Substitutions in a nanobody directed at a Streptomyces DUF3077 domain-containing protein

The starting design is a 123-residue nanobody that lies across the helices and an adjoining loop of its target, a DUF3077 domain-containing protein from Streptomyces. All structures here, and all gains, losses and neutral effects, are computational estimates rather than measurements.

Target sequence: MAGSFSPLFDPDRDGLGYIPPLDQAIERARETLAEKGSANLHDGDEMIRAAYGLAHVLASLLDALDADRAR

Starting nanobody: QVQLQESGGGLVQPGGSLRLSCAASGFIFKDDIMNWVRQAPGEGREWVSSIGLRYGTPYYADSVKGRFTIARDNVKNTLYLLMDSLKSDDTAVYYCARERYDSETGAYTPASWGQGTQVTVSS

Here is the predicted structure of the unmutated complex.
């Protein structure tokens, strides 16, 4: 496959520059899932925005979980 | 256009207290998630405290819980970190960092950082 692509989440592009605490990362993930989990499947733009947001909070949650386990 | 400027750092003895300030310009402070993040020499950035957008809920790292208090003054557009019972492990540059919650995507994205203020805890 030729050319470039734009992933939903890129740590260099999208990273916060710090790892949020696990409790906050869980709260963020729960709120984004509640708001975007009911996105309209027939609205392609809404689905893309939901996928973007869910990928972002999942990445942050996993970073926070990894940091918590390494303590 | 958005600028954050920290102040209030300095040299303090263990057990002492400091109040850090972060003055914001170019946006409405209450509409963002505001954080204090610190970095000790040769180490990565460590999140310290945040105050959330929706409910103003404060969060603290376990290492500072009970000793530090985050507060914001929406009239002065200023974020504070009240630090008590300071220890040598608190020595770091403290940054004020702004995040935006994008309601269309549900993402929390970085927006701006201050230049930092040095806190040194030494006997």
């Amino acid at each position: 496959m030729a050319g470039s692509f734009s992933p939903l989440f890129d740590p260099d592009r999208d990273g916060l520059g710090y790892i949020p605490p696990l409790d906050q990362a869980i709260e963020r993930a729960r709120e984004t899932l509640a708001e975007k989990g009911s996105a309209n499947l027939h609205d392609g733009d809404e689905m893309i925005r939901a996928a973007y947001g869910l990928a972002h909070v999942l990445a942050s949650l996993l970073d926070a979980l990894d940091a918590d386990r390494a303590r | 256009q958005v600028q954050l400027q920290e102040s209030g750092g300095g040299l303090v003895q263990p057990g002492g207290s400091l109040r850090l300030s972060c003055a914001a310009s170019g946006f409405i402070f209450k509409d963002d998630i505001m954080n204090w993040v610190r970095q000790a020499p040769g180490e990565g950035r460590e999140w310290v405290s945040s105050i959330g957008l929706r409910y103003g809920t404060p969060y603290y790292a376990d290492s500072v819980k009970g000793r530090f208090t985050i507060a914001r003054d929406n009239v002065k557009n200023t974020l504070y970190l009240l630090m008590d019972s300071l220890k040598s492990d608190d020595t770091a540059v403290y940054y004020c960092a702004r995040e935006r919650y994008d309601s269309e995507t549900g993402a929390y994205t970085p927006a701006s950082w201050g230049q930092g203020t040095q806190v040194t805890v030494s006997s």

Numbering is sequential along each chain, not by an antibody scheme. The target's loop residue Tyr18 rests against the binder's Asn35 (CDR1), Glu99 (CDR3) and framework residues Val37, Trp47 and Trp113. CDR2 meets target Gln24 and Glu27, while CDR3 reaches across the helices to Lys36, Arg49, Tyr52 and His56.

The first mutant has phenylalanine in place of Tyr59 in CDR2, with serine for Ala97 and leucine for Gly106 in CDR3. It is far inferior to the starting design by the score. No reliable pose emerges, so any explanation is an inference: phenylalanine lacks the hydroxyl for Tyr59's hydrogen bond to target Glu27, and leucine may crowd the spot where Gly106's backbone bonds to target Thr32.

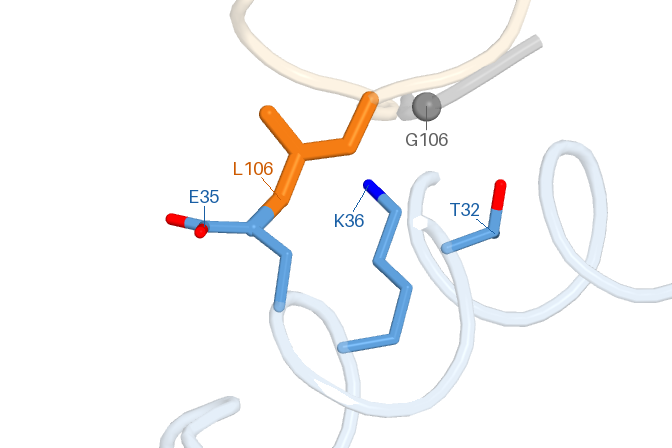
Leucine (orange) in place of Gly106 (gray), with target Thr32, Glu35 and Lys36 (blue). In every panel, a dashed line is a polar contact in that particular model; the discussion ignores those that don't recur across predictions.

With phenylalanine in place of Asn35 and aspartate for Tyr108 in CDR3, predicted affinity falls sharply. The binder cannot be placed with confidence. Phenylalanine cannot reproduce Asn35's hydrogen bond to target Tyr18, and aspartate lacks the ring that Tyr108 lays against target Arg28; either loss could matter.

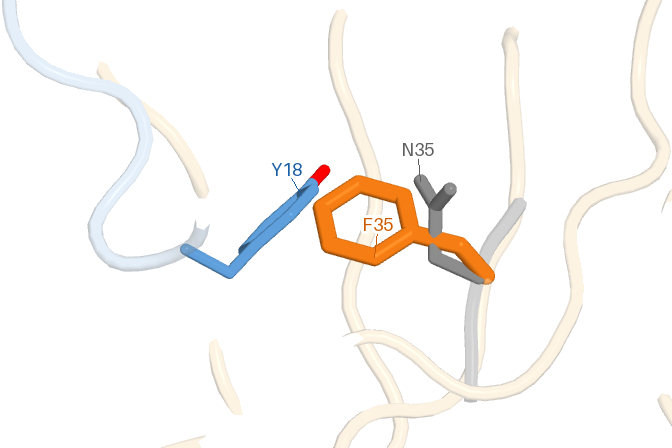
Phenylalanine in place of Asn35 near target Tyr18, overlaid on the earlier pose.

Glutamine in place of Ile33 in CDR1, serine for Ala107 and glutamate for both Tyr108 and Thr109 give a mutant that greatly underperforms in silico. Its pose is uncertain. The polar replacements may suit target Tyr52, His56 and Arg28 less well than the packing supplied by Ala107 and Tyr108.

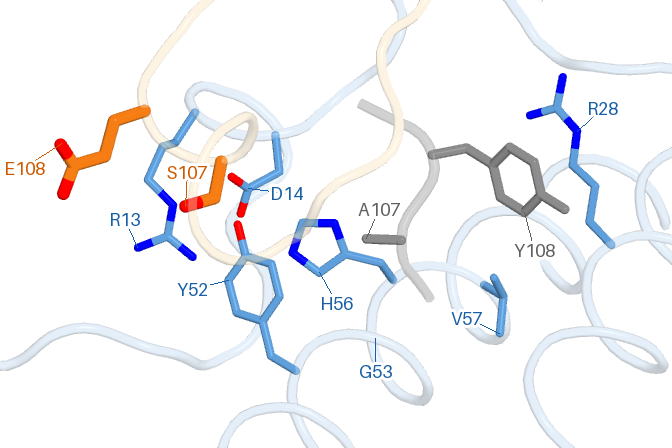
Serine for Ala107 and glutamate for Tyr108, overlaid on the earlier pose with target Arg28, Tyr52 and His56.

For valine in place of Ala97 and glutamine for Thr105, both in CDR3, the predicted effect is strongly negative. Ala97 only grazes target Tyr18, and Thr105 rests on target Arg49 and Tyr52. Without a dependable model of the mutant, the cause remains open.

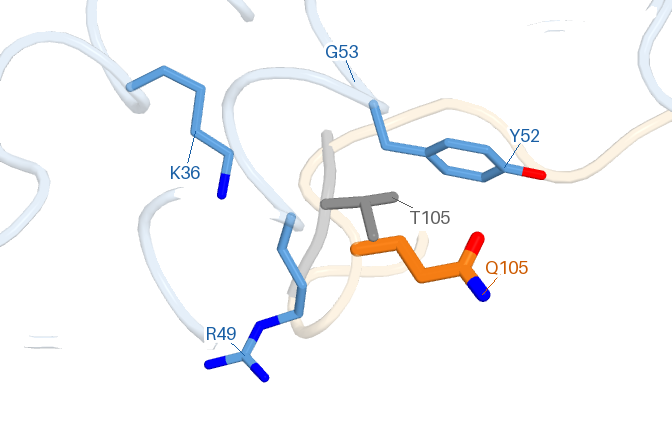
Glutamine in place of Thr105, with target Lys36, Arg49 and Tyr52.

The next mutant carries arginine in place of Gly52 in CDR2, with tryptophan for Tyr101, aspartate for Glu104 and phenylalanine for Thr105 in CDR3. It outperforms the starting design in silico and becomes the best design so far. Where glycine made no steady contact, Arg52 forms a salt bridge with target Glu31, although it also approaches the like-charged Arg28. Trp101 trades a hydrogen bond to target Glu35 for packing, Asp104 adds contact with target Arg49, and Phe105 offers a ring to target Arg49 and Tyr52. Charge pairing and broader aromatic surfaces may both contribute.

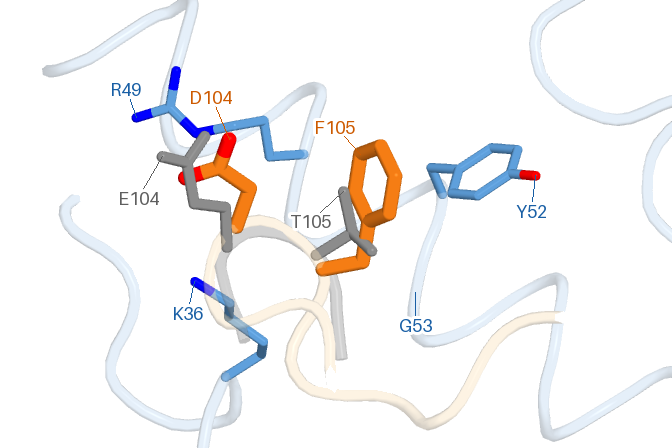
Phenylalanine for Thr105 and aspartate for Glu104, with target Lys36, Arg49 and Tyr52.

On this background, tyrosine replaces Glu99, threonine Ser103, glutamate Asp104 and threonine Pro110, all in CDR3. The modelled interface deteriorates severely, leaving no credible pose. Glu99 hydrogen-bonds to target Tyr18 and pairs with target Arg28, so losing its charge is a plausible cause, as is disturbing Pro110's contact with target Leu16.

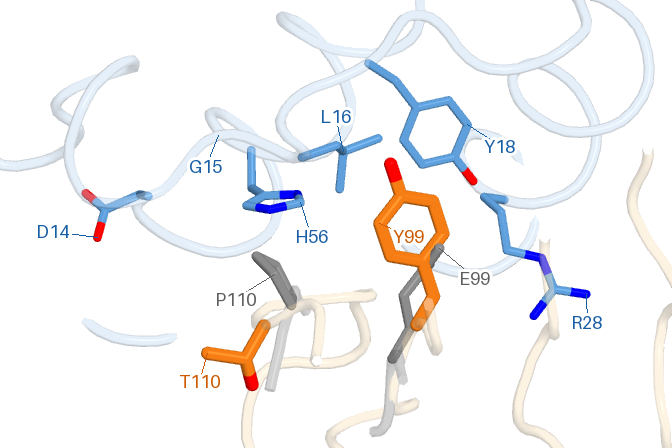
Tyrosine for Glu99 and threonine for Pro110, with target Leu16, Tyr18 and Arg28.

With glutamine in place of both Ile33 and Ser50 (CDR2), and tyrosine for both Arg52 and Gly106, predicted affinity falls steeply. The complex is poorly defined. Tyrosine cannot keep Arg52's salt bridge to target Glu31, and it may be too bulky where glycine closely approaches the helix.

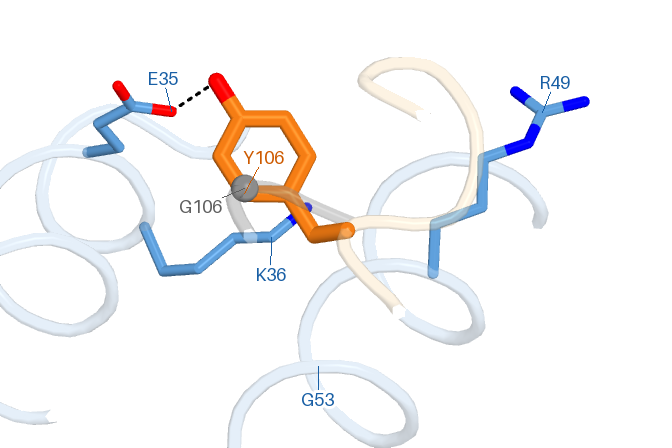
Tyrosine in place of Gly106, with target Glu35, Lys36 and Arg49.

Threonine in place of Pro58 in CDR2, together with phenylalanine for Ala107, is superior by the score, and both are carried forward. Alanine only brushes the target, whereas Phe107 packs against its Tyr52 and His56. Position 58 makes no steady contact before or after, so better filling of this aromatic patch is the likelier explanation, though neither substitution is tested alone.

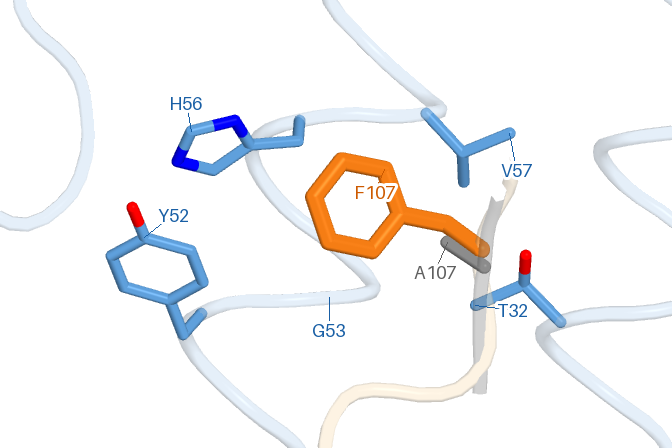
Phenylalanine in place of Ala107, with target Tyr52, Gly53 and His56.

Valine in place of Ile33 and lysine for Gly106 have a large negative predicted effect. No trustworthy pose results. Ile33 lies only lightly against target Gln24 and Arg28, while lysine might crowd the backbone hydrogen bond to target Thr32 and repel the target's Lys36.

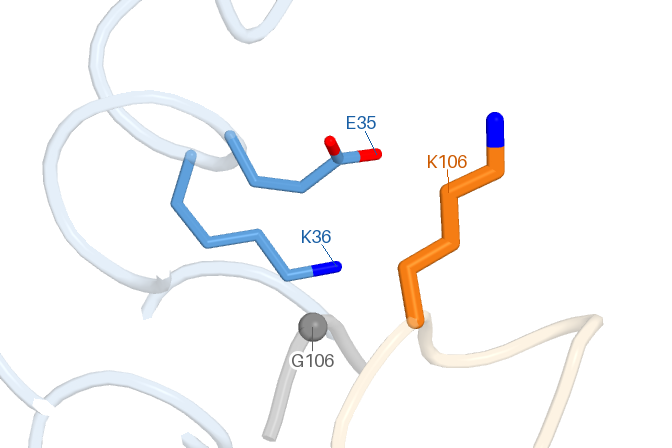
Lysine in place of Gly106, with target Glu35 and Lys36.

A mutant with tyrosine in place of Trp101 and aspartate for Ser103 underperforms the best design so far in silico. Tryptophan lies against target Glu35, which the smaller tyrosine scarcely reaches. Aspartate also brings negative charge toward that acidic residue, which may add to the cost.

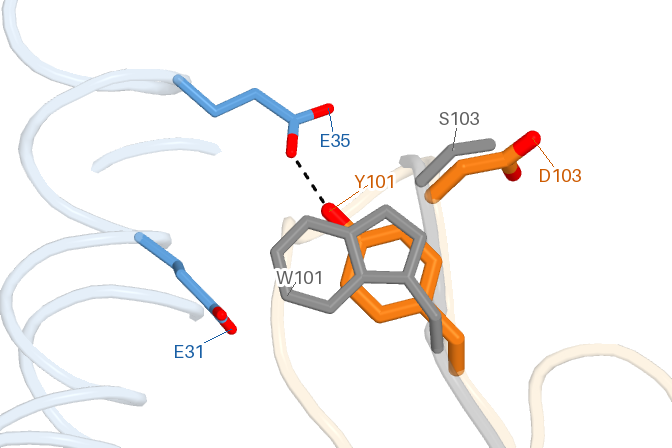
Tyrosine for Trp101 and aspartate for Ser103, with target Glu31 and Glu35.

When asparagine replaces Arg52, leucine Glu99, tryptophan Asp104 and histidine Phe105, the result is far inferior by the score. The mutant has no convincing placement. It lacks the charges that paired with target Glu27, Glu31 and Arg28, and presents a more polar ring to target Tyr52, so several causes are possible.

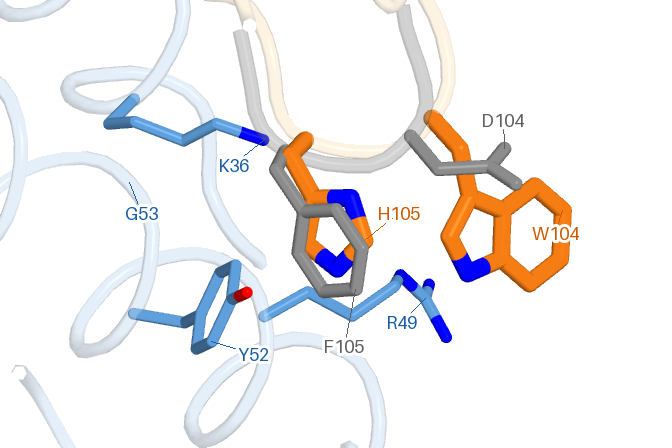
Histidine for Phe105 and tryptophan for Asp104, with target Lys36, Arg49 and Tyr52.

With tryptophan in place of Ile33 and asparagine for Tyr108, the modelled interface deteriorates greatly. Trp33 gains packing against target Gln24, Glu27 and Arg28, and position 108 remains peripheral. However, binder Asn35 no longer packs against target Tyr18, and binder Pro110 moves from target Leu16 to Asp14. The added bulk may buy helix contact at the expense of the fit to the loop.

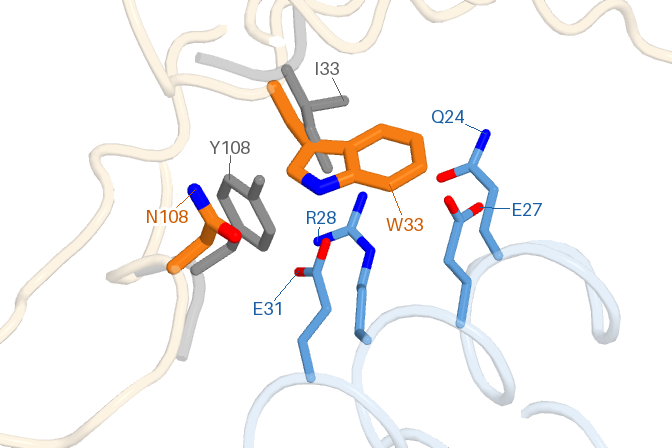
Tryptophan for Ile33 and asparagine for Tyr108, with target Gln24, Glu27, Arg28 and Glu31.

Leucine in place of Ile33, serine for Ala97, tryptophan for Phe105 and arginine for Tyr108 make predicted affinity fall markedly. Trp105 keeps contact with target Arg49 and Tyr52, and the other new residues merely skim the surface. Despite gains elsewhere, Gly106 loses its hydrogen bond to target Thr32 and Asn35 its packing against target Tyr18, suggesting a less well seated binder.

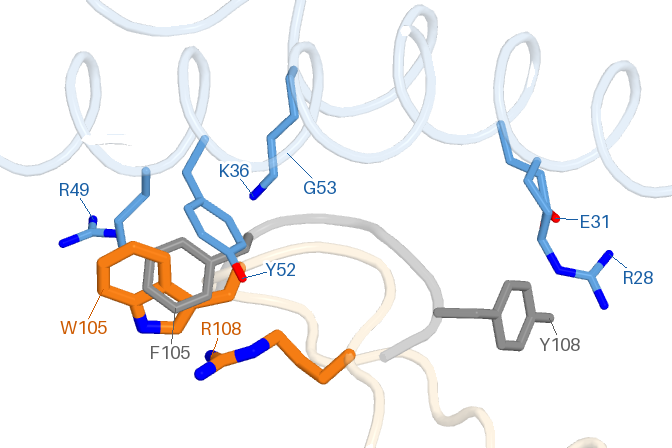
Tryptophan for Phe105 and arginine for Tyr108, with target Glu31, Arg49 and Tyr52.

Serine in place of Phe29 in CDR1, leucine for Ser50 and valine for Pro110 improve the modelled interface, giving a new best design so far. Val110 keeps proline's contact with target Leu16 and also reaches Tyr18. Leu50 exchanges a hydrogen bond to target Gln24 for packing, while binder Arg52 and Tyr59 now hydrogen-bond to that glutamine. Position 29 makes no steady contact, so the added nonpolar packing probably explains the gain.

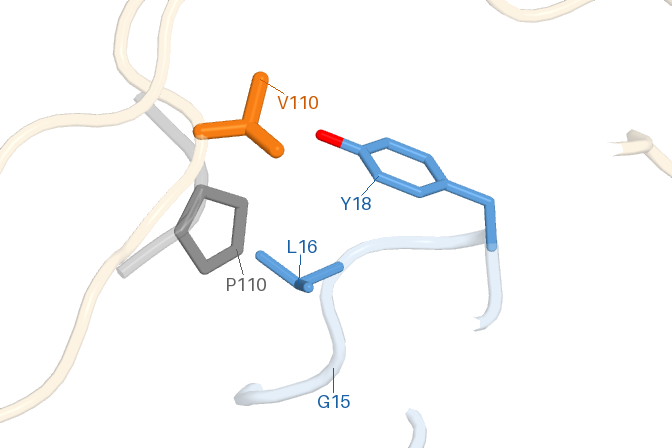
Valine in place of Pro110, with target Gly15, Leu16 and Tyr18.

For histidine in place of Trp101, tyrosine for Ser103 and tryptophan for Val110, the predicted effect is negative. His101 retains a hydrogen bond to target Glu35 but loses packing against Glu31 and Glu35. Trp110 still meets target Leu16 and Tyr18, yet binder Asn35 and Val37 lose contact with Tyr18, perhaps displaced by the larger ring.

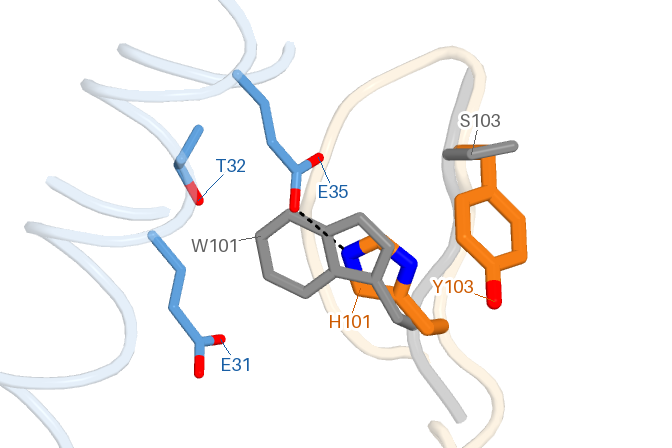
Histidine for Trp101 and tyrosine for Ser103, with target Glu31, Thr32 and Glu35.

Asparagine in place of Asp104, alanine for Gly106 and leucine for Val110 leave predicted affinity about the same, and are not kept. Ala106 preserves the backbone bond to target Thr32 and adds packing against Thr32, Glu35 and Lys36, so a methyl group appears to fit. Any gain may be offset by Leu110's looser contact with the target loop and Trp101's separation from target Glu35.

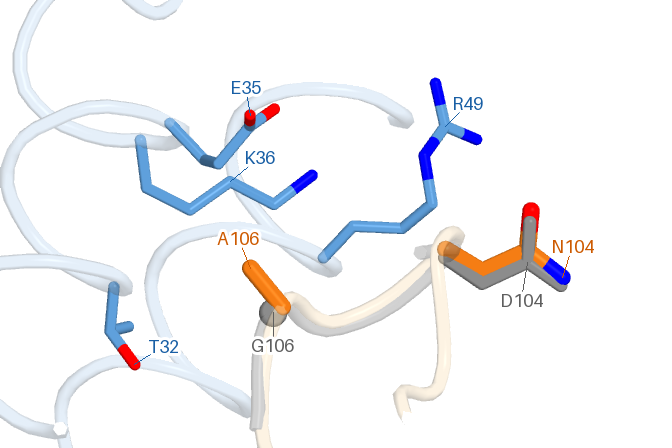
Alanine for Gly106 and asparagine for Asp104, with target Thr32, Glu35 and Lys36.

The mutant with arginine in place of Tyr59, histidine for Phe107 and aspartate for Tyr108 is inferior by the score. Arg59 forms salt bridges with target Asp23 and Glu27, but the pose shifts and neither His107 nor Asp108 holds a steady contact. The new charge pairs apparently do not repay the lost aromatic packing against target Tyr52, His56 and Arg28.

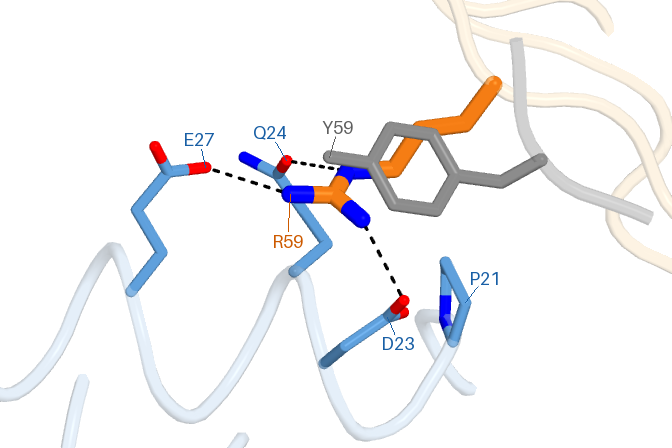
Arginine in place of Tyr59, with target Asp23, Gln24 and Glu27.

With asparagine in place of Leu50, arginine for Tyr59, leucine for Phe105 and tyrosine for Phe107, the design underperforms in silico by a wide margin. Asn50 hydrogen-bonds to target Gln24 instead of packing, Arg59 pairs with target Glu27, Leu105 keeps the existing partners, and Tyr107 loses target Tyr52. Binder Asn35 also parts from target Tyr18, which may matter more than these local changes.

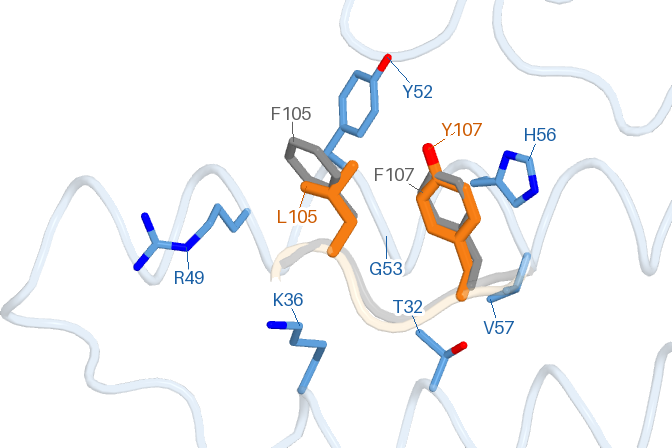
Tyrosine for Phe107 and leucine for Phe105, with target Arg49, Tyr52 and His56.

The best design overall combines Ser29, Leu50, Arg52, Thr58, Trp101, Asp104, Phe105, Phe107 and Val110. It is far superior to the starting design by the score, and its interface is predicted with moderate confidence.

Final nanobody: QVQLQESGGGLVQPGGSLRLSCAASGFISKDDIMNWVRQAPGEGREWVSLIRLRYGTTYYADSVKGRFTIARDNVKNTLYLLMDSLKSDDTAVYYCARERWDSDFGFYTVASWGQGTQVTVSS

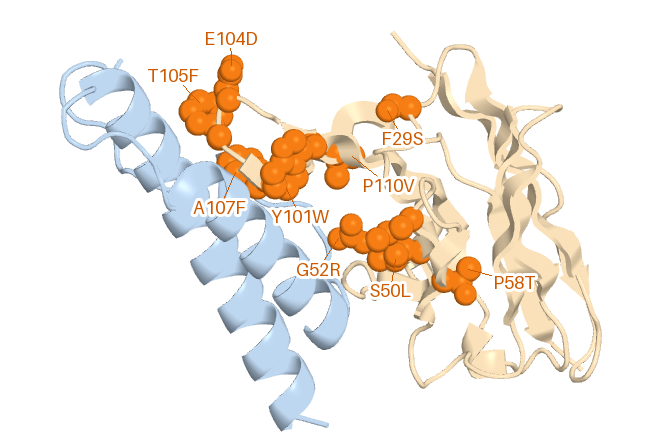
The final complex, with the target pale blue, the binder pale orange and side chains that differ from the start as orange spheres.

The predictions favor a binder that encloses target Tyr18, with hydrogen bonds from Asn35 and Glu99, packing from Val37, Trp47 and Trp113, and a compact nonpolar residue at 110. Along the helices they favor leucine at 50 and tyrosine at 59 against target Gln24, arginine at 52 for target Glu27 and Glu31, and glutamate at 99 for target Arg28. Aromatic side chains suit CDR3: Trp101 over target Glu31 and Glu35, Phe105 on Arg49 and Tyr52, Phe107 on Tyr52 and His56, and Tyr108 on Arg28. The predictions disfavor residues larger than alanine at binder position 106, replacement of Ile33, Ala97 or Tyr108, and new contacts that come with a looser hold on target Tyr18. Because every mutant combines substitutions, each single-position preference remains an inference.